Shaping a helical minibinder against FliW

The site on flagellar assembly factor FliW from Nocardioidaceae posed a mixed chemical problem. Nonpolar side chains from strands, loops and a helix lay beside acidic loop residues and exposed backbone groups. A binder had to cover the greasy surface while leaving the polar groups access to either water or a suitable partner. All structures and the effects of all substitutions were inferred from computed predictions, not measured.

Target sequence: MDIPVIELAHPMPGFPADERFALVRLDDTGVLHGFRSLDSDDLQFVVVPPAPFYPDYAPEIADDVADELGISSDSADDVLVLLVVRAGATLADTTVNLRAPLVVNPATRRASQVILDDVALPLAAPLVA

Starting binder, 63 residues: SLTEPEILTEYIEAMQEKGPDHPDWETLGARFLALVAYYKRQGKADEELDRLVDRFAELYANS

In silico complex, binder last:
């Protein structure tokens, strides 16, 4: 799915000046997306859906986050939960942060990286089993 | 459209052309590694995928 302009409700950590992003499909499978800054020329995150990698991952979105993103009962099924890929030097060192999903509402074009309360969720979960 | 091995090859070739100091290096590596992980999770590992992973690793041996 491609979304040309997404507005962050809160800046991503380390990037306080980047408020607008595009979501861009990167491959024919639809697994890989780029989350590319529209405010900085060289800032892009690679994001993936959790289901192919962690099929039991089902984070609960807090009500205040839902309000900020404009998530209603009519739009809840269309919300995207995405994981930011941190590439290591090897396949084994390549991880996602299960405690900090990127939540995107395509209906409002708003997003936020949400820090979940469940401290058992790993910050650096491997993509390979 | 490109097949799975063709897109992985394109990421490797782009990394070779740009070099490890280019701002796209880490993003291209992330694309490659995430897509390989996806194929492995789908049970699609084969000799061609293994050869592509070896070619990727060579980028770091020579950089």
């Amino acid at each position: 799915m491609d979304i040309p302009v997404i507005e962050l409700a809160h800046p991503m950590p380390g990037f306080p000046a980047d408020e607008r992003f595009a979501l861009v499909r990167l491959d024919d499978t639809g697994v890989l997306h780029g989350f590319r800054s529209l405010d900085s020329d060289d800032l892009q995150f690679v994001v993936v859906p959790p289901a192919p990698f962690y099929p039991d991952y089902a984070p609960e979105i807090a009500d205040d986050v839902a309000d900020e993103l404009g998530i209603s009962s009519d739009s809840a099924d269309d919300v995207l939960v995405l994981l930011v890929v941190r590439a290591g030097a090897t396949l084994a060192d390549t991880t996602v942060n299960l405690r900090a999903p990127l939540v995107v509402n395509p209906a409002t074009r708003r997003a936020s990286q949400v820090i979940l309360d469940d401290v058992a969720l790993p910050l650096a979960a491997p993509l390979v089993a | 459209s490109l097949t799975e091995p063709e897109i992985l090859t394109e990421y490797i070739e782009a990394m070779q052309e740009k070099g490890p100091d280019h701002p796209d290096w880490e993003t291209l590596g992330a694309r490659f590694l995430a897509l390989v992980a996806y194929y492995k999770r789908q049970g699609k590992a084969d000799e061609e995928l293994d050869r592509l992973v070896d070619r990727f690793a060579e980028l770091y041996a020579n950089s």

The binder's second helix supplied most of the starting interface, from Thr27 and Arg31 beside target Gln44 to Tyr38 and Arg41 beside target Phe53. Its first helix approached target Asp27, and its third reached target Ala89. Each candidate was made from, and compared with, the working design, meaning the best sequence up to that point.

1. Ile7Val/Ala30Ser/Leu33Met left predicted affinity about the same and was not kept. Binder Ser30 added a hydrogen bond to the backbone of target Val85, and Met33 retained the leucine's partners, but the shorter Val7 lost target Asp27. A gain and a loss may have cancelled, or each may have mattered little.

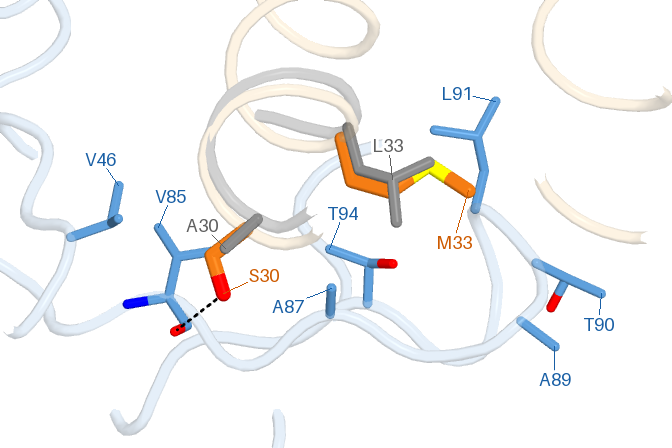
Leu33Met and Ala30Ser near target Val46, Val85 and Leu91, with old side chains gray, new ones orange and target residues blue. Dashes in these pictures mark polar contacts in a single prediction; some don't hold up in repeat predictions, and the text doesn't count them.

2. With Leu35Gln, computed binding went down sharply, and the starting design stayed. This second-helix leucine had only grazed target Asp27 and Leu32, yet the glutamine variant could not be placed reliably on FliW. Such light contacts hardly explained the loss; a polar amide may have disturbed nonpolar packing within the binder or at the interface rim.

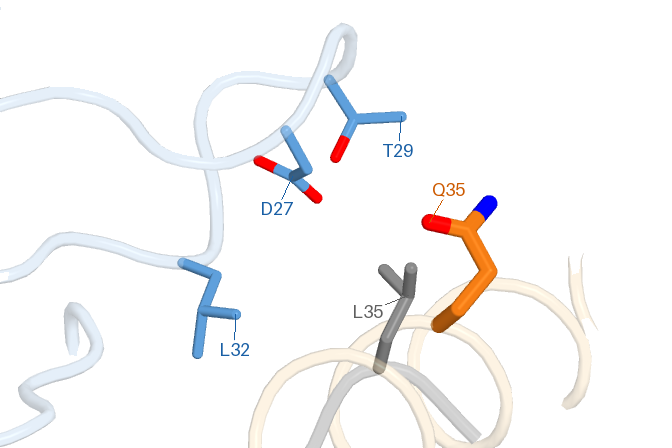
Leu35Gln beside target Asp27, Thr29 and Leu32.

3. Ile7Lys/Ala57Glu raised predicted affinity and became the working design. Binder position 7 exchanged packing against target Asp27 for a glancing contact with Leu26. In the third helix, Glu57 just reached target Ala89, Thr90 and Leu91, where alanine had had no steady partner. Lysine plausibly suited the acidic neighborhood, but no salt bridge appeared, and neither substitution could be credited alone.

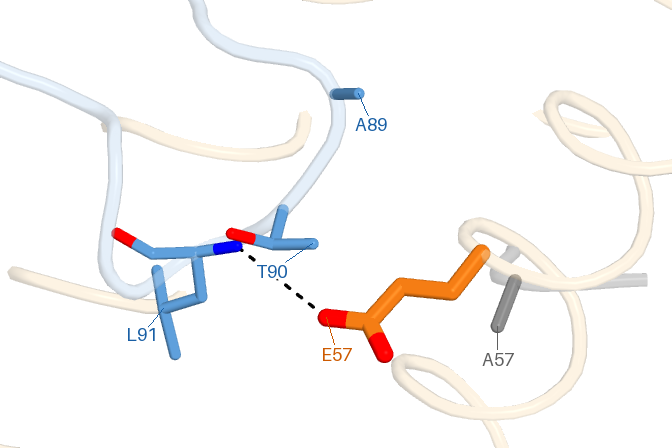
Ala57Glu beside target Ala89, Thr90 and Leu91.

4. Ala34Val/Tyr60Lys made no appreciable difference to computed binding and was set aside. Binder Val34 added target Val48 to the alanine's contacts with Leu32 and Val85, while Lys60 lay against target Ala89 as tyrosine had. That contact evidently did not require an aromatic ring.

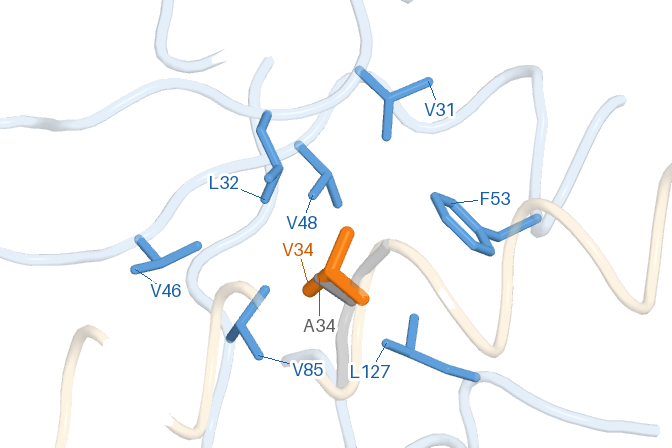
Ala34Val among target Leu32, Val48 and Val85.

5. Predicted affinity fell with Arg31Leu/Leu35Trp, which was rejected. Binder Arg31 had rested against target Leu26 and Leu32 and hydrogen bonded to Gln44, using both its hydrocarbon stem and its polar tip. Leucine touched target Leu26 and Val46 but could form no such bond. Binder Trp35 kept target Leu32, while Tyr38 lost target Thr29. Either the missing bond or the added bulk could have been responsible.

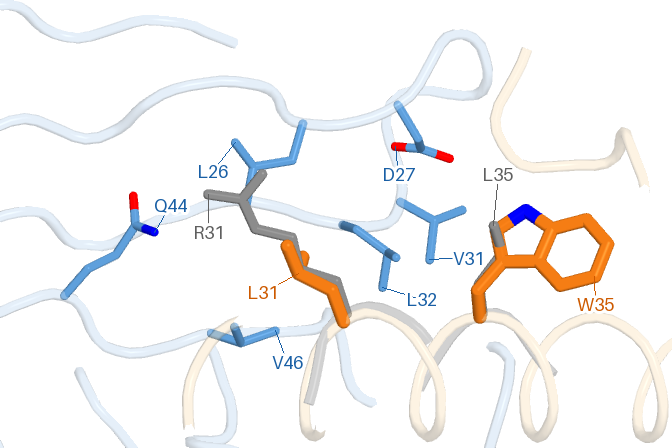
Arg31Leu and Leu35Trp near target Leu26, Leu32, Gln44 and Val46.

6. Arg31Ile/Ala37Leu/Tyr38Met sent computed binding steeply down and was discarded. No dependable bound arrangement emerged. In the working design, Arg31 had bonded to target Gln44, Ala37 had sat against target Leu127, and the Tyr38 ring had covered target Thr29, Val31, Pro52 and Phe53. Removing a hydrogen bond donor and a broad ring while enlarging a small residue probably changed the central helix too much.

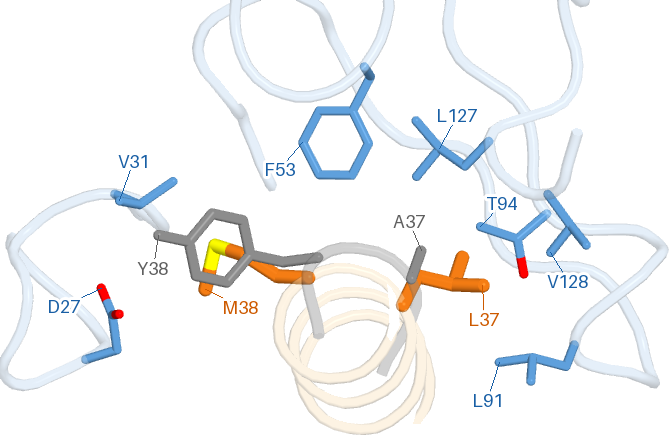
Tyr38Met and Ala37Leu near target Val31, Phe53 and Leu127.

7. Tyr11Glu/Pro23Arg/Glu57Arg caused a large fall in predicted affinity and was dropped. Binder Tyr11 had skimmed target Leu26 and Leu32, Pro23 had met target Asp42, and Glu57 had lain near target Thr90. The new complex was too uncertain for its contacts to be read. A charge beside leucines, a less constrained loop and a charge reversal were all possible causes.

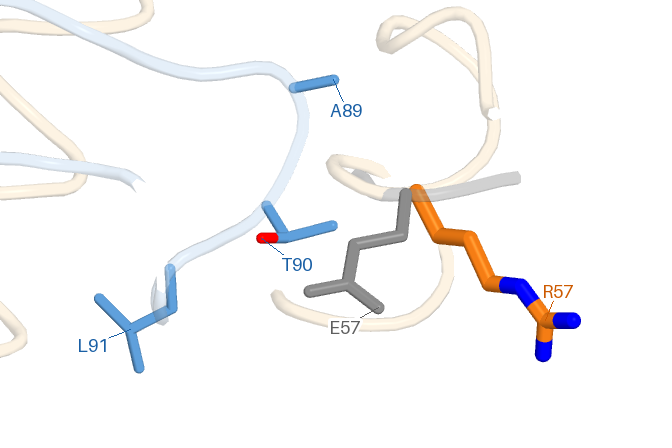
Glu57Arg, overlaid on the earlier design's pose, beside target Ala89, Thr90 and Leu91.

8. For Tyr11Phe/Val36Arg, computed binding went far down, so the working design stood. Binder Phe11 lost the tyrosine's faint contacts, while Arg36 still met target Leu91. Elsewhere, binder Arg31 traded its hydrogen bond with target Gln44 for one to the Leu26 backbone, Pro23 left target Asp42, and Lys40 left target Leu91. A long, charged residue facing leucine may have shifted the helix, although the change at position 11 could also have contributed.

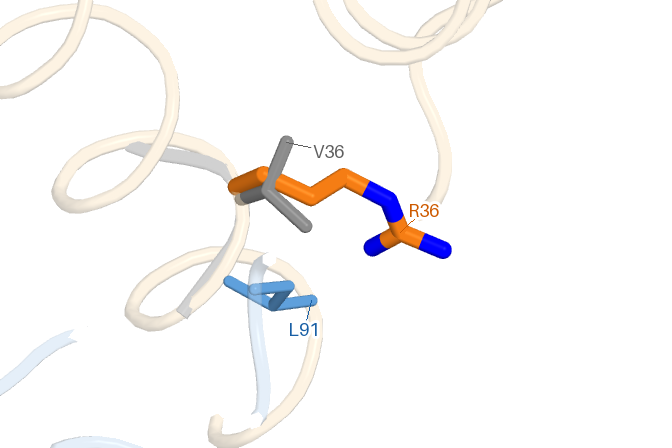
Val36Arg beside target Leu91.

9. Glu4Asp held predicted affinity level and was not adopted. The first-helix glutamate had brushed target Thr29, whereas the shorter aspartate placed its negative charge near target Asp28. Any repulsion seemed to cost little, perhaps because water screened it at the interface edge.

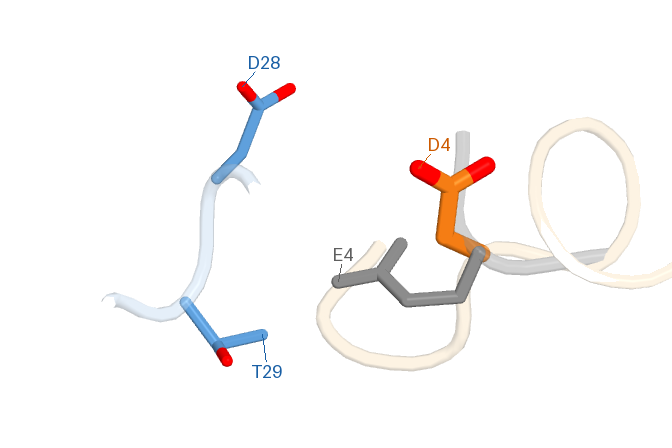
Glu4Asp near target Asp28 and Thr29.

10. Computed binding was essentially unchanged by Leu2Phe/Phe56Leu, and neither substitution was retained. Binder positions 2 and 56 lost marginal contacts with target Asp28 and Ala89, respectively, while binder Val53 gained target Leu91. The two substituted positions appeared to carry little of the interface.

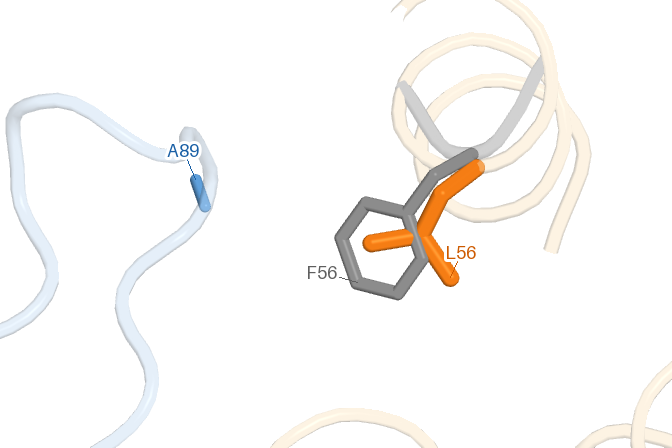
Phe56Leu near target Ala89.

11. With Val36Ala, predicted affinity rose, giving a new working design. Alanine preserved the contact with target Leu91. Binder Val53 now reached that leucine too, and Lys40 gained target Val128, although Arg31 lost target Leu32. Removing the valine's branches may have let the surfaces settle closer, and alanine's greater preference for helices may also have helped.

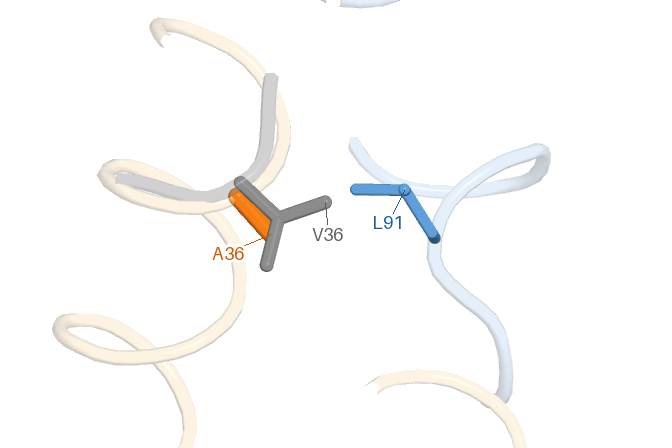
Val36Ala beside target Leu91.

12. Tyr60Ile brought computed binding up and was carried forward. Both side chains rested against target Ala89, so the contacts alone did not explain the gain. A compact aliphatic group possibly fitted this small nonpolar patch better than a phenol ring.

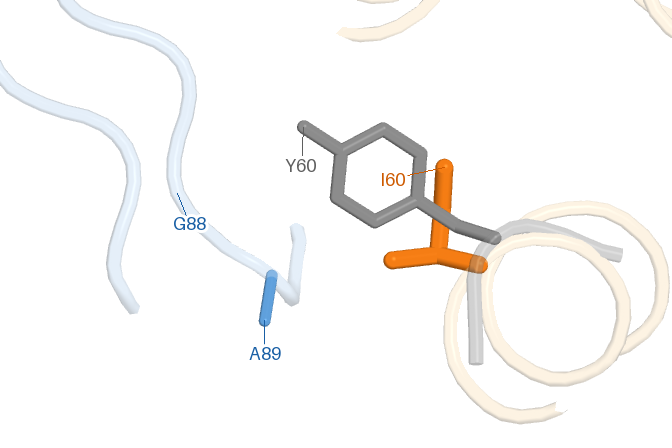
Tyr60Ile beside target Gly88 and Ala89.

13. Thr27Lys/Glu57Asp/Ile60Met lowered predicted affinity and was rejected. By this stage, binder Glu57 lay against target Thr90 and hydrogen bonded to the Leu91 backbone; aspartate, one methylene shorter, lost that bond. Binder Lys27 and Met60 made only tenuous contact with target Gln44 and Ala89, respectively, and binder Pro23 and Val53 lost their partners. With so many contacts loosening together, no single cause could be assigned.

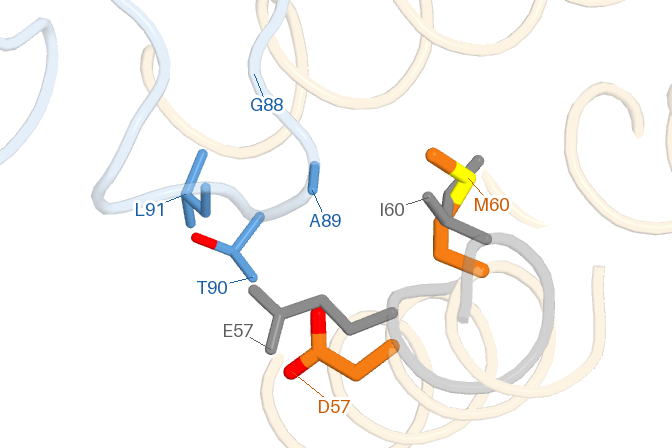
Glu57Asp and Ile60Met near target Ala89, Thr90 and Leu91.

14. After Leu35Val/Tyr38Phe, computed binding stayed about where it was, and the working design was kept. Binder Phe38 covered the same target residues as tyrosine, suggesting that the ring mattered more than its hydroxyl. Binder Val35 drew back from target Leu32, and Ala34 lost that contact. Unlike glutamine, a smaller nonpolar residue was tolerated at position 35, at least in this pairing.

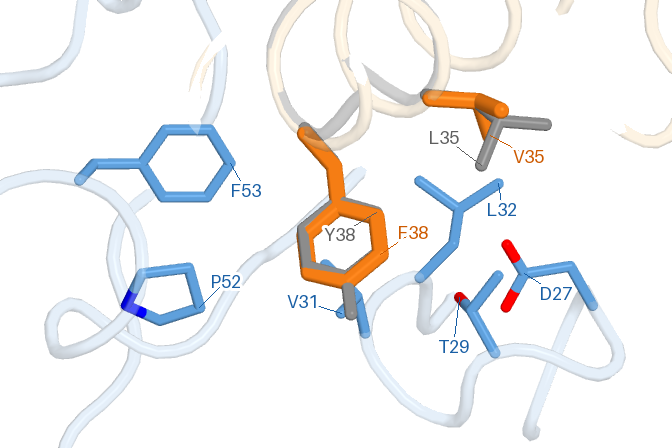
Tyr38Phe and Leu35Val near target Val31, Leu32, Pro52 and Phe53.

15. Predicted affinity fell heavily with Thr27Gln/Leu33Asn/Ala34Leu, which was discarded. Binder Gln27 hydrogen bonded to target Gln44, Asn33 bonded to target Thr94 and the Leu91 backbone, and Leu34 reached target Val48, Val85 and Leu127. However, binder position 33 lost target Ala87, Pro23 lost target Asp42, Ala30 lost target Val46, and Arg31 lost its bond to target Gln44. The new bonds may not have repaid the cost of taking amides out of water, and Leu34 may have wedged the surfaces apart.

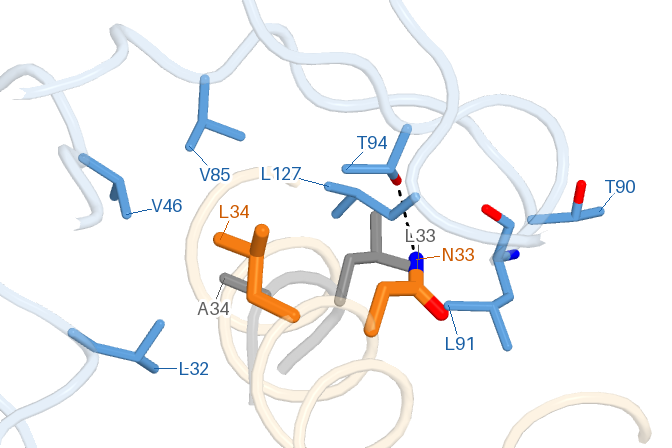
Ala34Leu and Leu33Asn among target Leu32, Val85, Leu91 and Thr94.

16. Leu49Tyr had no clear effect on computed binding and was not taken forward. The third-helix leucine had lacked a steady target partner. Tyrosine just reached target Leu91 while binder Lys40 lost it, so the larger ring seemed to offer no net advantage.

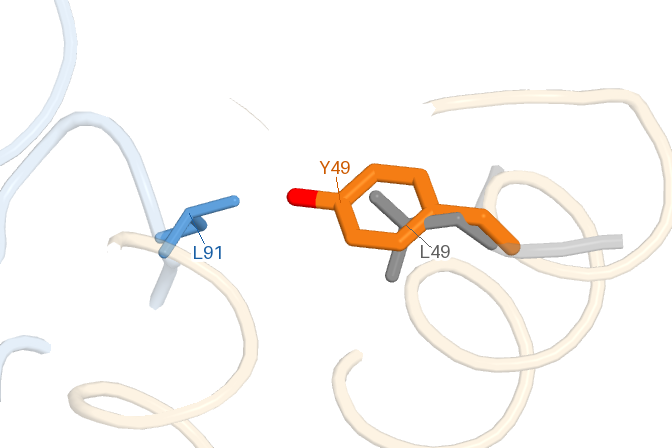
Leu49Tyr near target Leu91.

17. Ala34Val, this time alone, left predicted affinity much as before, and alanine was retained. Valine kept target Leu32 and added Val48 and Val85, while binder Lys40 lost target Val128. As in candidate 4, there appeared to be room for a modestly larger side chain but no reward for it.

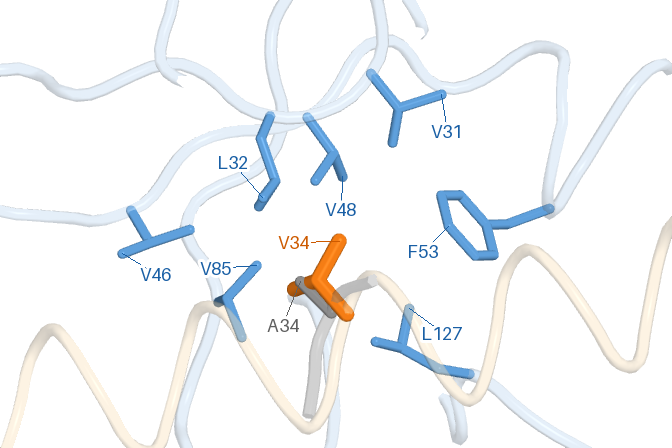
Ala34Val with target Leu32, Val46, Val48 and Val85.

18. Computed binding went down with Ala37Leu, so it was dropped. Alanine had touched only target Leu127, whereas leucine also reached Leu91, Thr94 and Val128. Its binder neighbors lost contacts: Ala36 with target Leu91, Tyr38 with target Phe53, and Lys40 with target Val128. Binder Glu4 also gained a hydrogen bond to the backbone of target Asp28 but approached the like charge of Asp27. The extra bulk probably altered how the whole binder sat.

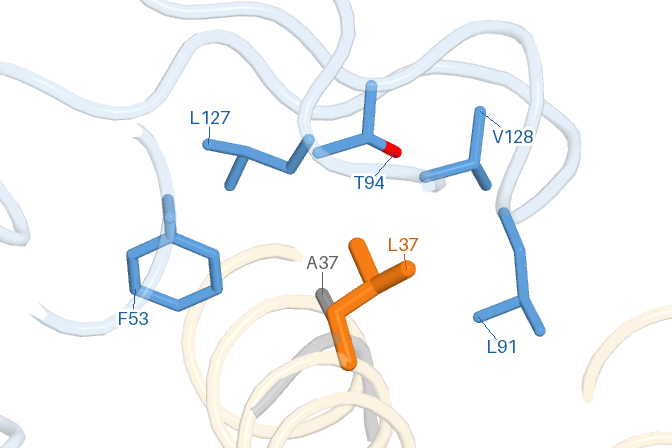
Ala37Leu among target Leu91, Thr94, Leu127 and Val128.

19. With Glu10Ala/Thr27Ser/Leu49His, predicted affinity rose, and all three were adopted. Binder Ser27 added a hydrogen bond to target Gln44 while keeping the threonine's packing. Binder Lys7 formed salt bridges with target Asp27 and Asp28, although Lys40 lost target Leu91. Positions 10 and 49 had no steady target contact before or after. Removing Glu10 might have freed Lys7 to face the acidic loop, but the individual contributions were not separated.

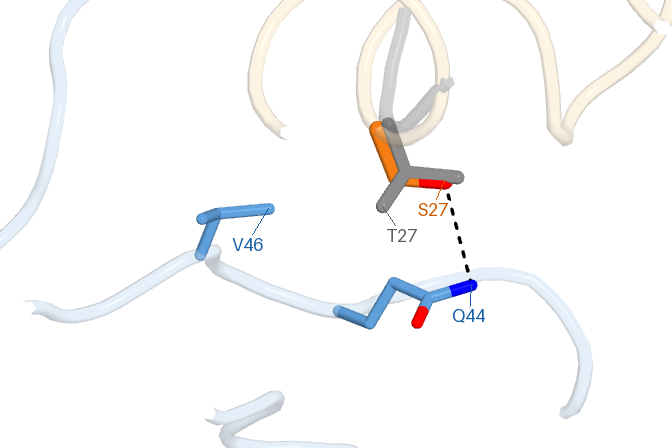
Thr27Ser beside target Gln44 and Val46.

Candidate 19 was the best design overall, with predicted affinity far above that of the start. It carried Ile7Lys/Glu10Ala/Thr27Ser/Val36Ala/Leu49His/Ala57Glu/Tyr60Ile.

Final sequence: SLTEPEKLTAYIEAMQEKGPDHPDWESLGARFLALAAYYKRQGKADEEHDRLVDRFEELIANS

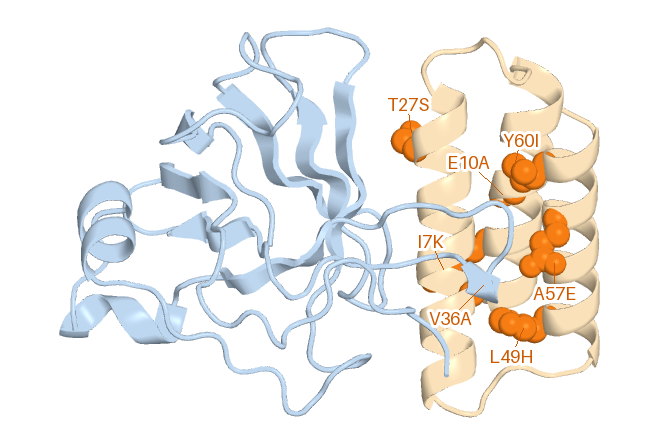
The whole final complex, with the target pale blue, the binder pale orange and side chains that differ from the start as orange spheres.

The predictions favored a second helix that lay close against FliW's nonpolar surface. Alanine was preferred at binder positions 36 and 37, facing target Leu91 and Leu127, and position 34 accepted alanine or valine. Larger nonpolar groups surrounded these small residues: leucine or methionine at 33, leucine or valine at 35, and an aromatic ring at 38 over target Val31, Pro52 and Phe53.

Around that center, the favored design gave its polar contact residues definite partners. Binder Ser27 and Arg31 bonded to target Gln44, Lys7 paired with target Asp27 and Asp28, and Glu57 reached the backbone of target Leu91. Binder Arg41 bonded to the backbone of target Phe53 and Leu127, though it was never varied. At the edge, isoleucine was preferred to tyrosine at binder position 60, against target Ala89.

The predictions disfavored glutamine at binder position 35 and leucine at 37. With less certainty, because these changes came in combinations, they also argued against replacing Arg31, shortening Glu57, or placing asparagine at 33, leucine at 34 or arginine at 36. Extra contacts from one enlarged side chain were a poor guide to predicted affinity when its neighbors lost their own.